# Designing an antibody Fv against a BON domain-containing protein

Target, a BON domain-containing protein from Acidimicrobiales: MRYEIHVDERIGASSSEWFDGMHITSGSEGTTIAGDVADQSALHGLLDRVRDFGLTVVSVTRVDPDPKERS

Starting Fv, with heavy (HC) and light (LC) chains each numbered sequentially: VH: QVQLQQSGAEVKKPGSSVKVSCKASGGTVNRGLLSWVRQAPGQGLEWMGGIIRTRGTANYAQKFQGRVTITADESTSTAYMELSSLRSEDTAVYYCAQPERHDLFQIYWGKGTLVTVSS VL: SYVLTQPPSASGTPGQRVAISCSGSNSKILSKGVHWYQQLPGAAPKLLIYSNNERPSGVPDRFSGSNSGTSASLAISRLQSEDEADYYCAAFGDSPIDMVFGGGTKVTVL

Predicted structure:
């Protein structure tokens, strides 16, 4: 299942290894941590890590997979 | 912009303790994260420990475990590092380093506190 | 425990490109992201690059970083006399406050 976790702080795109290889997008409004999450236990583990790092969760959203690249 | 004000230079005898303070001003700081880093004369940067205030916990480098205590007082926006059982090798500049509020890795450093340990 | 290793020095003339390598005691520390600090003579360290290749606001684009997984690198293009400083690679260990520093590289502008 694909999730997007938005945090208030900026942490840079290359921090993906810090979050188990999830995709990181940082901008003026904070950071989105996105990727496949195996189950609810894995999701809570991610949220605990985000909290342990002192980050502020803004939203947690389950999302559909992206459509195919435009052609 | 964040300014980190550190306490003044100190001269200490071996076996004593030192407590260095770091106060943030001039902006909003990250609510949880602060680190202490030292630099002996002519040497590189050495992490000593830090505090995650959102959890109320501190982590220490193995080398300093048992000799260093890092605390924070939220009412004064001040963090402290206390190093005990001082030796001549502890002569160094001691820096605090703390993220800006909205950019976790945009870290501001204090100007440093020189601690000299001599007989 | 993690160790980061840098060359002790590097040099170049104004306008040249200088690169500084940073290798880890194991590949795990590099995979956590590498950060770079500049320390001008007599000054506190200043963040130059974070998360391998991100520049904080106010850092010129002639500073760039990369991480291949086996080595990280800071590059200074269009070298200027003001770039003469010590440069440290850094990484976080298992928590966001566990910092690891390389030994530092003195950059000399000839």
């Amino acid at each position: 299942m694909r999730y997007e976790i938005h945090v208030d702080e900026r942490i840079g795109a290359s921090s993906s290894e810090w979050f188990d290889g999830m995709h990181i997008t940082s901008g003026s409004e904070g950071t989105t941590i996105a990727g496949d999450v195996a189950d609810q236990s894995a999701l809570h583990g991610l949220l605990d890590r985000v909290r342990d790092f002192g980050l502020t969760v803004v939203s947690v959203t389950r999302v559909d997979p992206d459509p195919k690249e435009r052609s | 912009q964040v300014q980190l004000q550190q306490s003044g230079a100190e001269v200490k005898k071996p076996g004593s303790s030192v407590k260095v303070s770091c106060k943030a001003s001039g902006g909003t700081v990250n609510r949880g994260l602060l680190s202490w880093v030292r630099q002996a004369p002519g040497q590189g940067l050495e992490w000593m420990g830090g505090i995650i205030r959102t959890r109320g916990t501190a982590n220490y480098a193995q080398k300093f475990q048992g000799r260093v205590t890092i605390t924070a007082d939220e009412s004064t926006s001040t963090a402290y590092m206390e190093l005990s059982s001082l030796r001549s090798e502890d002569t160094a500049v001691y820096y605090c380093a703390q993220p800006e509020r909205h950019d976790l890795f945009q870290i501001y450093w204090g100007k440093g506190t020189l601690v000299t340990v001599s007989s | 425990s993690y160790v980061l290793t840098q060359p002790p020095s590097a040099s170049g003339t104004p306008g040249q490109r200088v690169a500084i390598s940073c290798s880890g005691s194991n590949s795990k520390i590099l995979s956590k992201g590498v950060h770079w600090y500049q320390q001008l003579p007599g000054a506190a360290p200043k963040l130059l690059i974070y998360s391998n290749n991100e520049r904080p606001s106010g850092v010129p684009d002639r500073f760039s970083g990369s991480n291949s997984g086996t080595s990280a690198s800071l590059a200074i293009s269009r070298l200027q006399s003001e770039d003469e400083a010590d440069y440290y690679c850094a990484a976080f260990g298992d928590s966001p406050i566990d910092m690891v520093f390389g030994g530092g590289t003195k950059v000399t502008v000839l």

All structures and binding effects here are computed, not measured, and may be mistaken.

## Around target W18 and F53

The first step changes LC N to L at position 52 and LC P to D at position 96. The asparagine grazes target S14, and the proline rests on target W18 and F53. Is predicted binding enhanced?

No, it is diminished in the prediction, and the start remains the running best. The variant cannot be placed reliably, so its contacts are unknown. A charge beside two aromatic rings may be costly, though either replacement could be responsible.

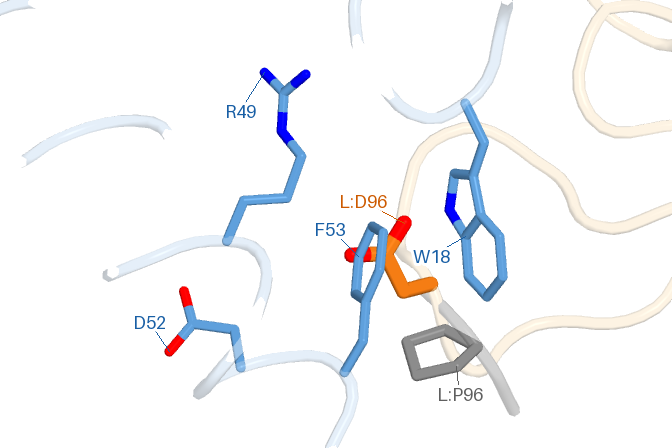
LC P to D at position 96, overlaid on the earlier pose near target W18 and F53, with the old side chain gray, the new orange and the target blue. These views use one predicted model apiece and draw its polar contacts as dashes; the text follows the consensus of the predictions, so the two can differ.

HC L33 sits against target F53, while LC K32 hardly reaches target E17. Is modelled binding lower or higher after HC L to I at position 33 and LC K to L at position 32?

Higher, and both carry forward. HC I33 still meets target F53, and LC L32 lies against target E17 and W18. Leucine plausibly covers the tryptophan better than lysine, but its effect is not isolated.

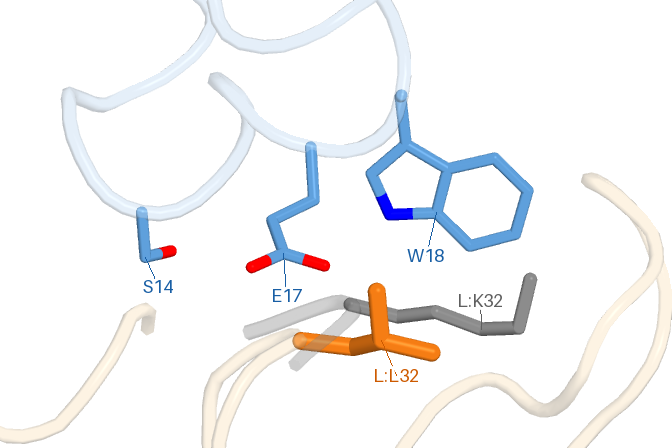
LC K to L at position 32, beside target S14, E17 and W18.

## The charged patches at target E9, R10 and D52

HC R101 forms a salt bridge with target E9 and a hydrogen bond with T56; LC S31 skims target S14 and E17. Would one anticipate weaker predicted binding from HC R to K at position 101 with LC S to H at position 31?

No, comparable binding is predicted, and neither is kept. Lysine reproduces both arginine interactions and histidine only brushes target S14, which probably explains the tie.

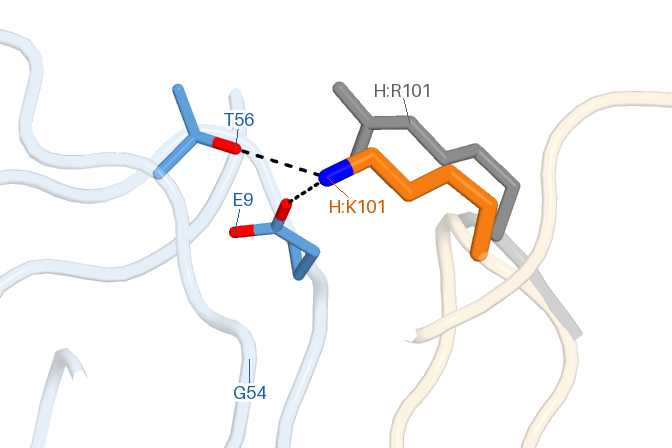
HC R to K at position 101, near target E9 and T56.

HC R55 pairs with target D52, close to the like-charged R51, and HC H102 bonds backbone to backbone with target R10. Do HC R to Y at position 55 and HC H to E at position 102 hurt predicted binding?

Yes, it suffers. The tyrosine leans on target R51 and the glutamate pairs with target R10. These gains apparently fail to offset the losses, which include the bridge to target D52 and HC T54's hydrogen bond to target R51.

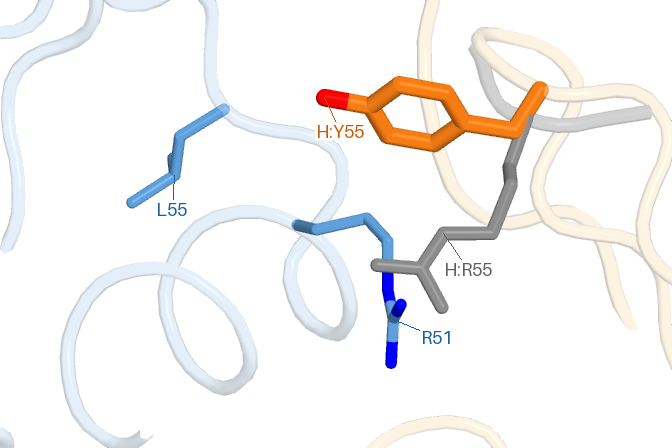
HC R to Y at position 55, near target R51 and L55, with the old binder overlaid on the new pose.

Next to HC H102's backbone bond, HC D103 lies against target R10 in a salt bridge. Are HC H to E at position 102 and HC D to L at position 103 predicted to make a weaker binder?

Yes, weaker in the prediction. The glutamate keeps the backbone bond, but the leucine scarcely meets target R10, and HC L104 loses its own backbone bond there. Removing the arginine's charge partner is a likely cause.

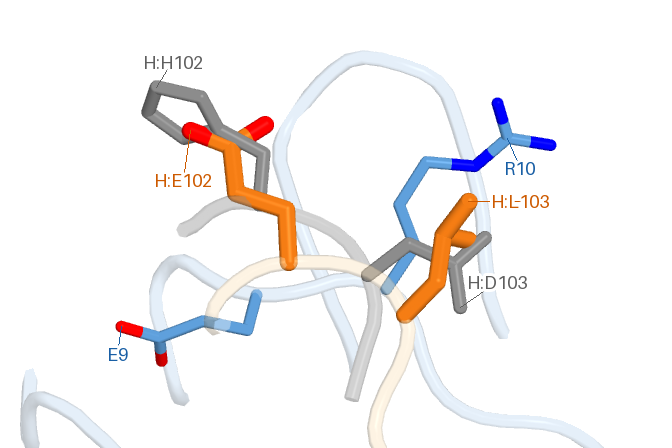
HC H to E at position 102 and D to L at position 103, by target E9 and R10.

The same two partners of target R10 now change differently: HC H to N at position 102 and HC D to W at position 103. Is computed binding enhanced?

No, it is greatly diminished. Tryptophan lies against target R10 but cannot supply the salt bridge, and HC L104 and T54 lose hydrogen bonds to the target backbone. Bulk seems a poor substitute for these polar contacts.

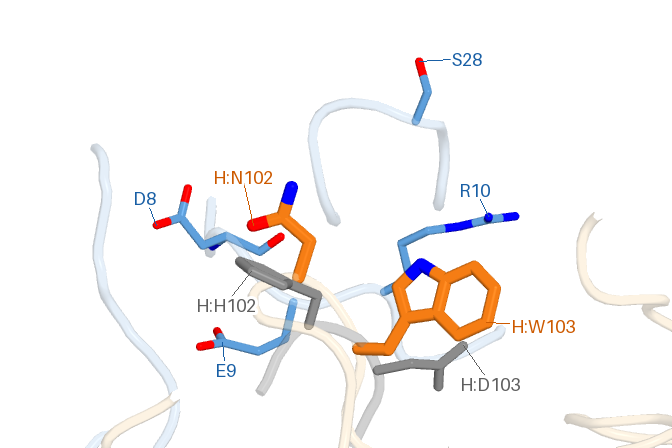
HC H to N at position 102 and D to W at position 103, near target D8, E9 and R10.

## The hydrophobic patch and its rim

HC G32 lightly contacts target D52, F53 and G54, and LC S95 grazes target W18. Would one anticipate weaker modelled binding from HC G to S at position 32 with LC S to R at position 95?

Yes, binding is predicted to be weaker. The new serine skims target F53 and G54, and the arginine finds no lasting partner. Such faint contacts do not explain the drop.

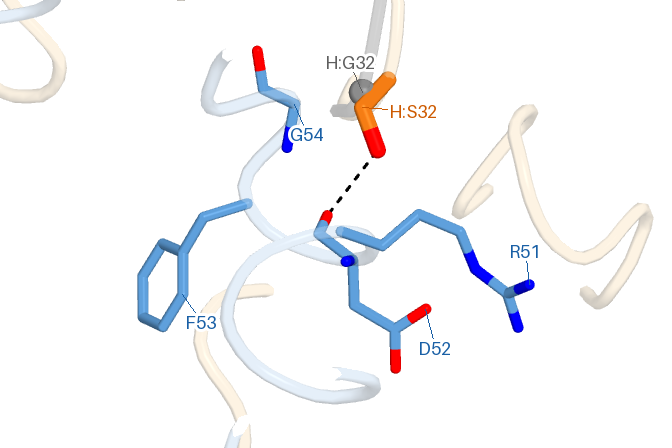
HC G to S at position 32, beside target D52, F53 and G54.

HC L104 bonds to the backbone of target R10 and nestles among target I11, F53 and L55; LC D94 just reaches target W18. Is predicted binding lower or higher after HC L to T at position 104 and LC D to L at position 94?

Much lower. LC L94 remains marginal. The threonine keeps target R10 and I11 but not F53 or L55, suggesting that this site needs a larger nonpolar side chain.

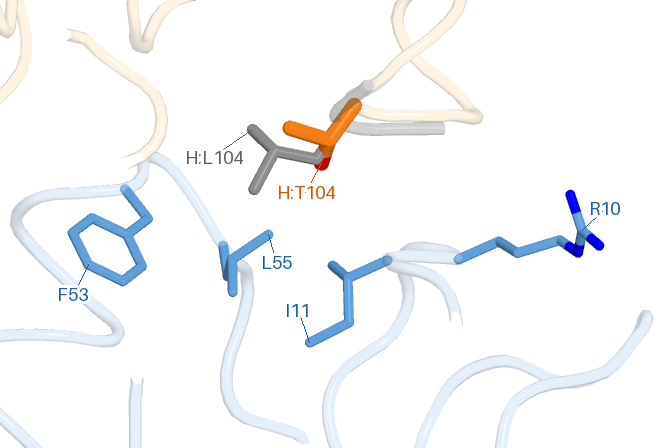
HC L to T at position 104, among target R10, I11, F53 and L55.

Taken alone, does LC S to N at position 95, where serine brushes target W18, hurt modelled binding?

Yes, it suffers. Asparagine makes no stable contact, and HC D103 stops resting on target R10. Since arginine here also accompanies a decline, the loop may prefer a small residue.

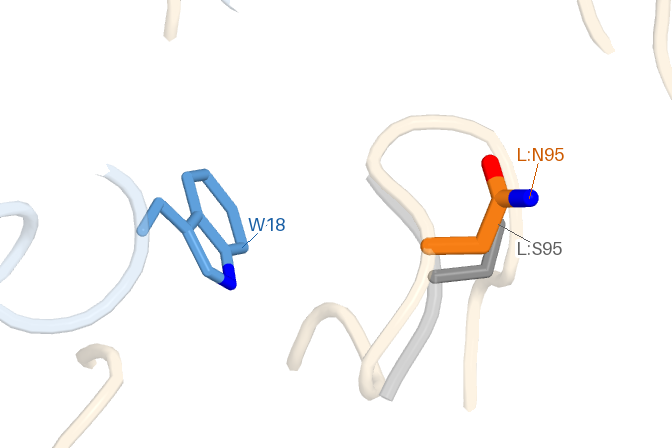
LC S to N at position 95, near target W18.

HC I52 rests on target D52, and HC H102 holds the backbone of target R10. Are HC I to N at position 52 and HC H to K at position 102 expected to make a weaker binder?

Yes, a weaker one is predicted. The asparagine bonds to the backbone of target R51 and D52, and the lysine adds a salt bridge to target D8. However, HC T54, LC L32 and LC F92 lose their respective contacts with target R51, E17 and W18, which may outweigh the new polar bonds.

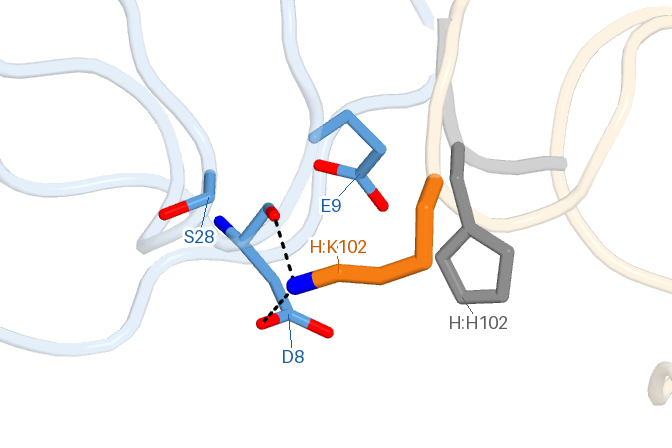
HC H to K at position 102, near target D8 and E9.

HC I33 sits against target F53. Is computed binding enhanced by HC I to V at position 33?

Yes, it is enhanced, and valine joins the running best. It still meets target F53, while HC N30 gains a bond to the backbone of target G54 and HC F105 reaches target G12. Shedding a methyl group may let the neighbouring loops settle closer.

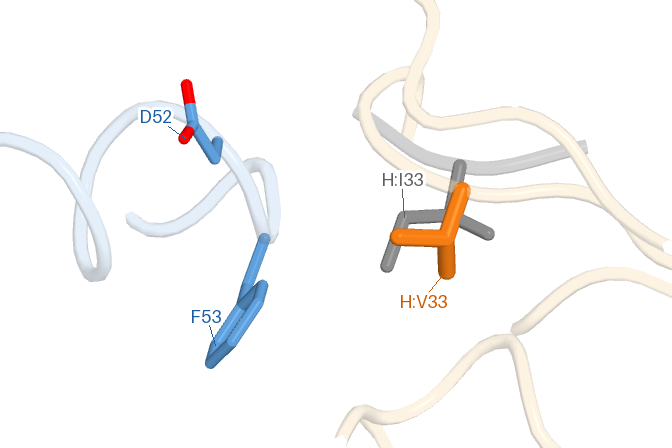
HC I to V at position 33, beside target D52 and F53.

## The third CDR loops and their neighbours

HC R55 pairs with target D52, and HC R101 engages target E9 and T56. Is predicted binding lower or higher after HC R to W at position 55 and HC R to P at position 101?

Far lower. Tryptophan leans on target R51, and proline hardly reaches target E9. Both salt bridges vanish, as do bonds from HC N30 and T54 to the target backbone, and these losses probably add up.

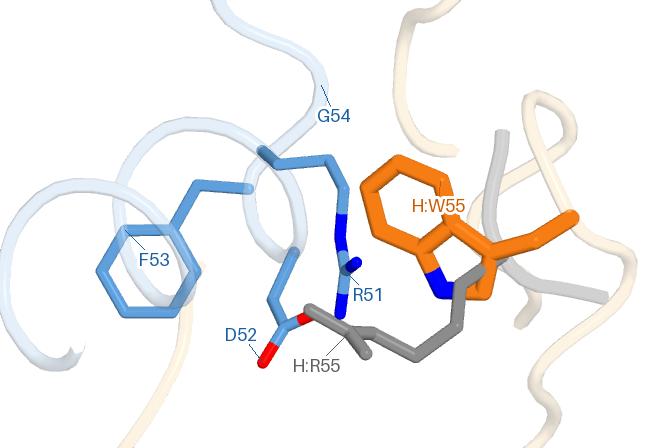
HC R to W at position 55, near target R51 and D52, with the old binder overlaid on the new pose.

HC N30 bonds to the backbone of target F53 and G54, while HC L104 holds target R10 and I11. Would one anticipate weaker computed binding from HC N to Q at position 30 with HC L to N at position 104?

Yes, binding is predicted to be much weaker. The pose shifts, the glutamine has no steady partner, and the new asparagine only skims its site. HC F105 also leaves target W18. As with threonine, a polar residue at HC position 104 seems ill suited to its hydrophobic surroundings.

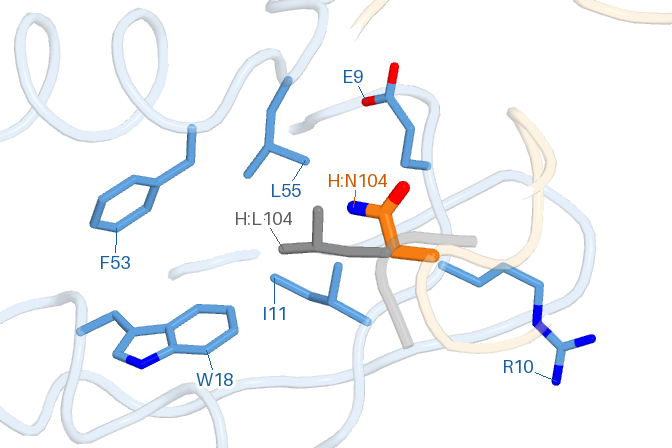
HC L to N at position 104, among target R10, I11, F53 and L55.

LC P96 rests on target W18 and F53. Does LC P to F at position 96 hurt modelled binding?

Yes, it suffers. Phenylalanine keeps both contacts and adds target R49, but LC G93 loses its hydrogen bond to target W18, and HC R101 its bridge to target E9. Proline's compact, rigid ring may hold a useful loop shape, which would also fit the aspartate result.

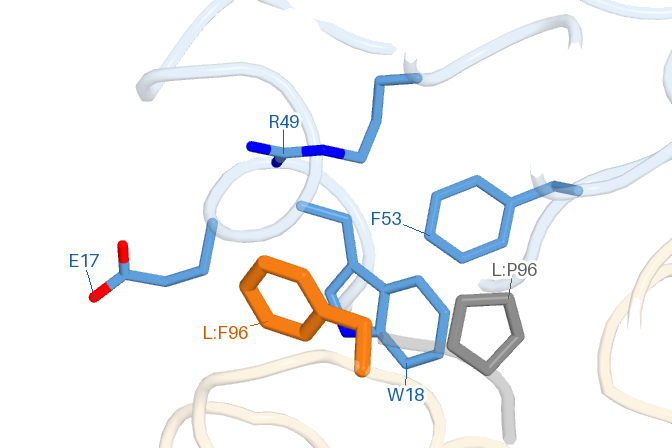
LC P to F at position 96, near target W18, R49 and F53, with the old binder overlaid on the new pose.

HC R55 bridges to target D52, and HC H102 bonds to target R10. Are HC R to W at position 55 and HC H to N at position 102 expected to make a weaker binder?

Yes, far weaker by prediction. Asparagine preserves the backbone bond, while tryptophan engages target R51 instead of D52, and HC N30 and T54 lose hydrogen bonds. Every aromatic tried at HC position 55 accompanies a decline, pointing to the lost salt bridge, though none is tested alone.

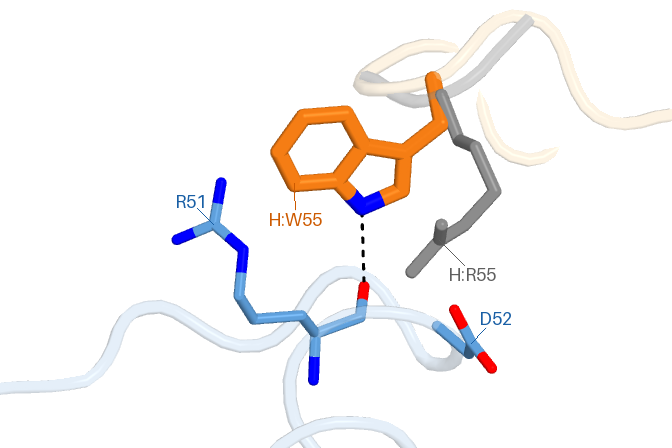
HC R to W at position 55, beside target R51 and D52, with the old binder overlaid on the new pose.

HC F105 covers target G12 and W18, and the backbone of LC G93 bonds to that tryptophan. Is predicted binding enhanced by HC F to L at position 105 with LC G to W at position 93?

No, it is sharply diminished. The leucine only grazes target S14, S15 and W18, and LC W93 finds no lasting contact. Loosening two holds on target W18 is the likely cost.

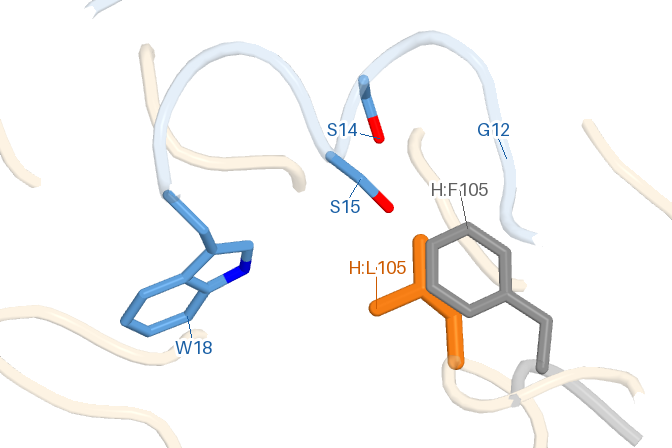
HC F to L at position 105, near target G12, S15 and W18.

HC N30 bonds to the backbone of target F53 and G54, and HC R101 engages target E9 and T56. Is computed binding lower or higher after HC N to S at position 30 and HC R to L at position 101?

Higher, and both are kept. The pose shifts, with serine bonding to target F53 and leucine lying against target E9. HC H102's backbone pairing and HC D103's salt bridge with target R10 disappear, while HC R55 gains a bridge to target D48 and HC T54 settles against target R51. The benefit may come from this reseating, and cannot be assigned to either replacement.

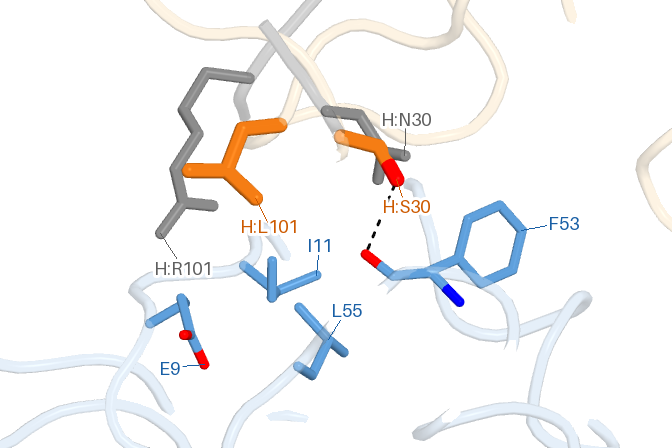
HC R to L at position 101 and N to S at position 30, near target E9 and F53, with the old binder overlaid on the new pose.

## The whole interface

The best design carries HC S30, V33 and L101 with LC L32, and is predicted to bind far better than the start: VH: QVQLQQSGAEVKKPGSSVKVSCKASGGTVSRGVLSWVRQAPGQGLEWMGGIIRTRGTANYAQKFQGRVTITADESTSTAYMELSSLRSEDTAVYYCAQPELHDLFQIYWGKGTLVTVSS VL: SYVLTQPPSASGTPGQRVAISCSGSNSKILSLGVHWYQQLPGAAPKLLIYSNNERPSGVPDRFSGSNSGTSASLAISRLQSEDEADYYCAAFGDSPIDMVFGGGTKVTVL

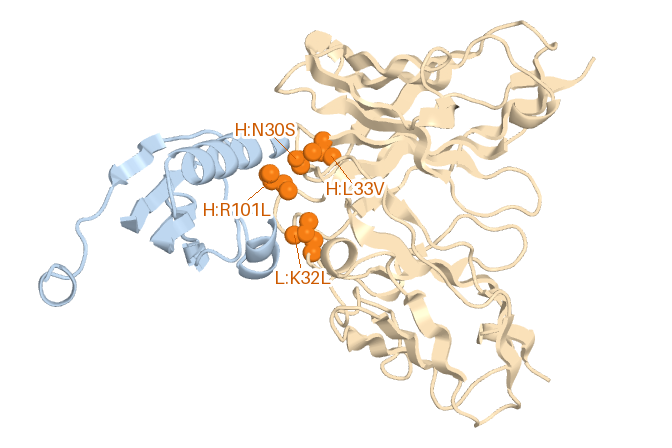
The final complex, with the target pale blue, the binder pale orange and side chains that differ from the start as orange spheres.

The predictions favor nonpolar cover for target W18 and F53: valine at HC position 33, leucine at HC 104 and LC 32, phenylalanine at HC 105 and LC 92, and proline at LC 96. Around this patch, they favor HC R55 facing target D48 and D52, with HC S30 and T54 bonding to the target backbone. Salt bridges to target E9 and R10 appear dispensable in the final pose, although variants replacing HC D103 fare worse in the earlier one.

They disfavor polar residues at HC 104, aromatics at HC 55, and larger side chains at LC 93, 95 and 96, though much of this evidence comes from paired replacements. An added contact seems to help little when it displaces those around it.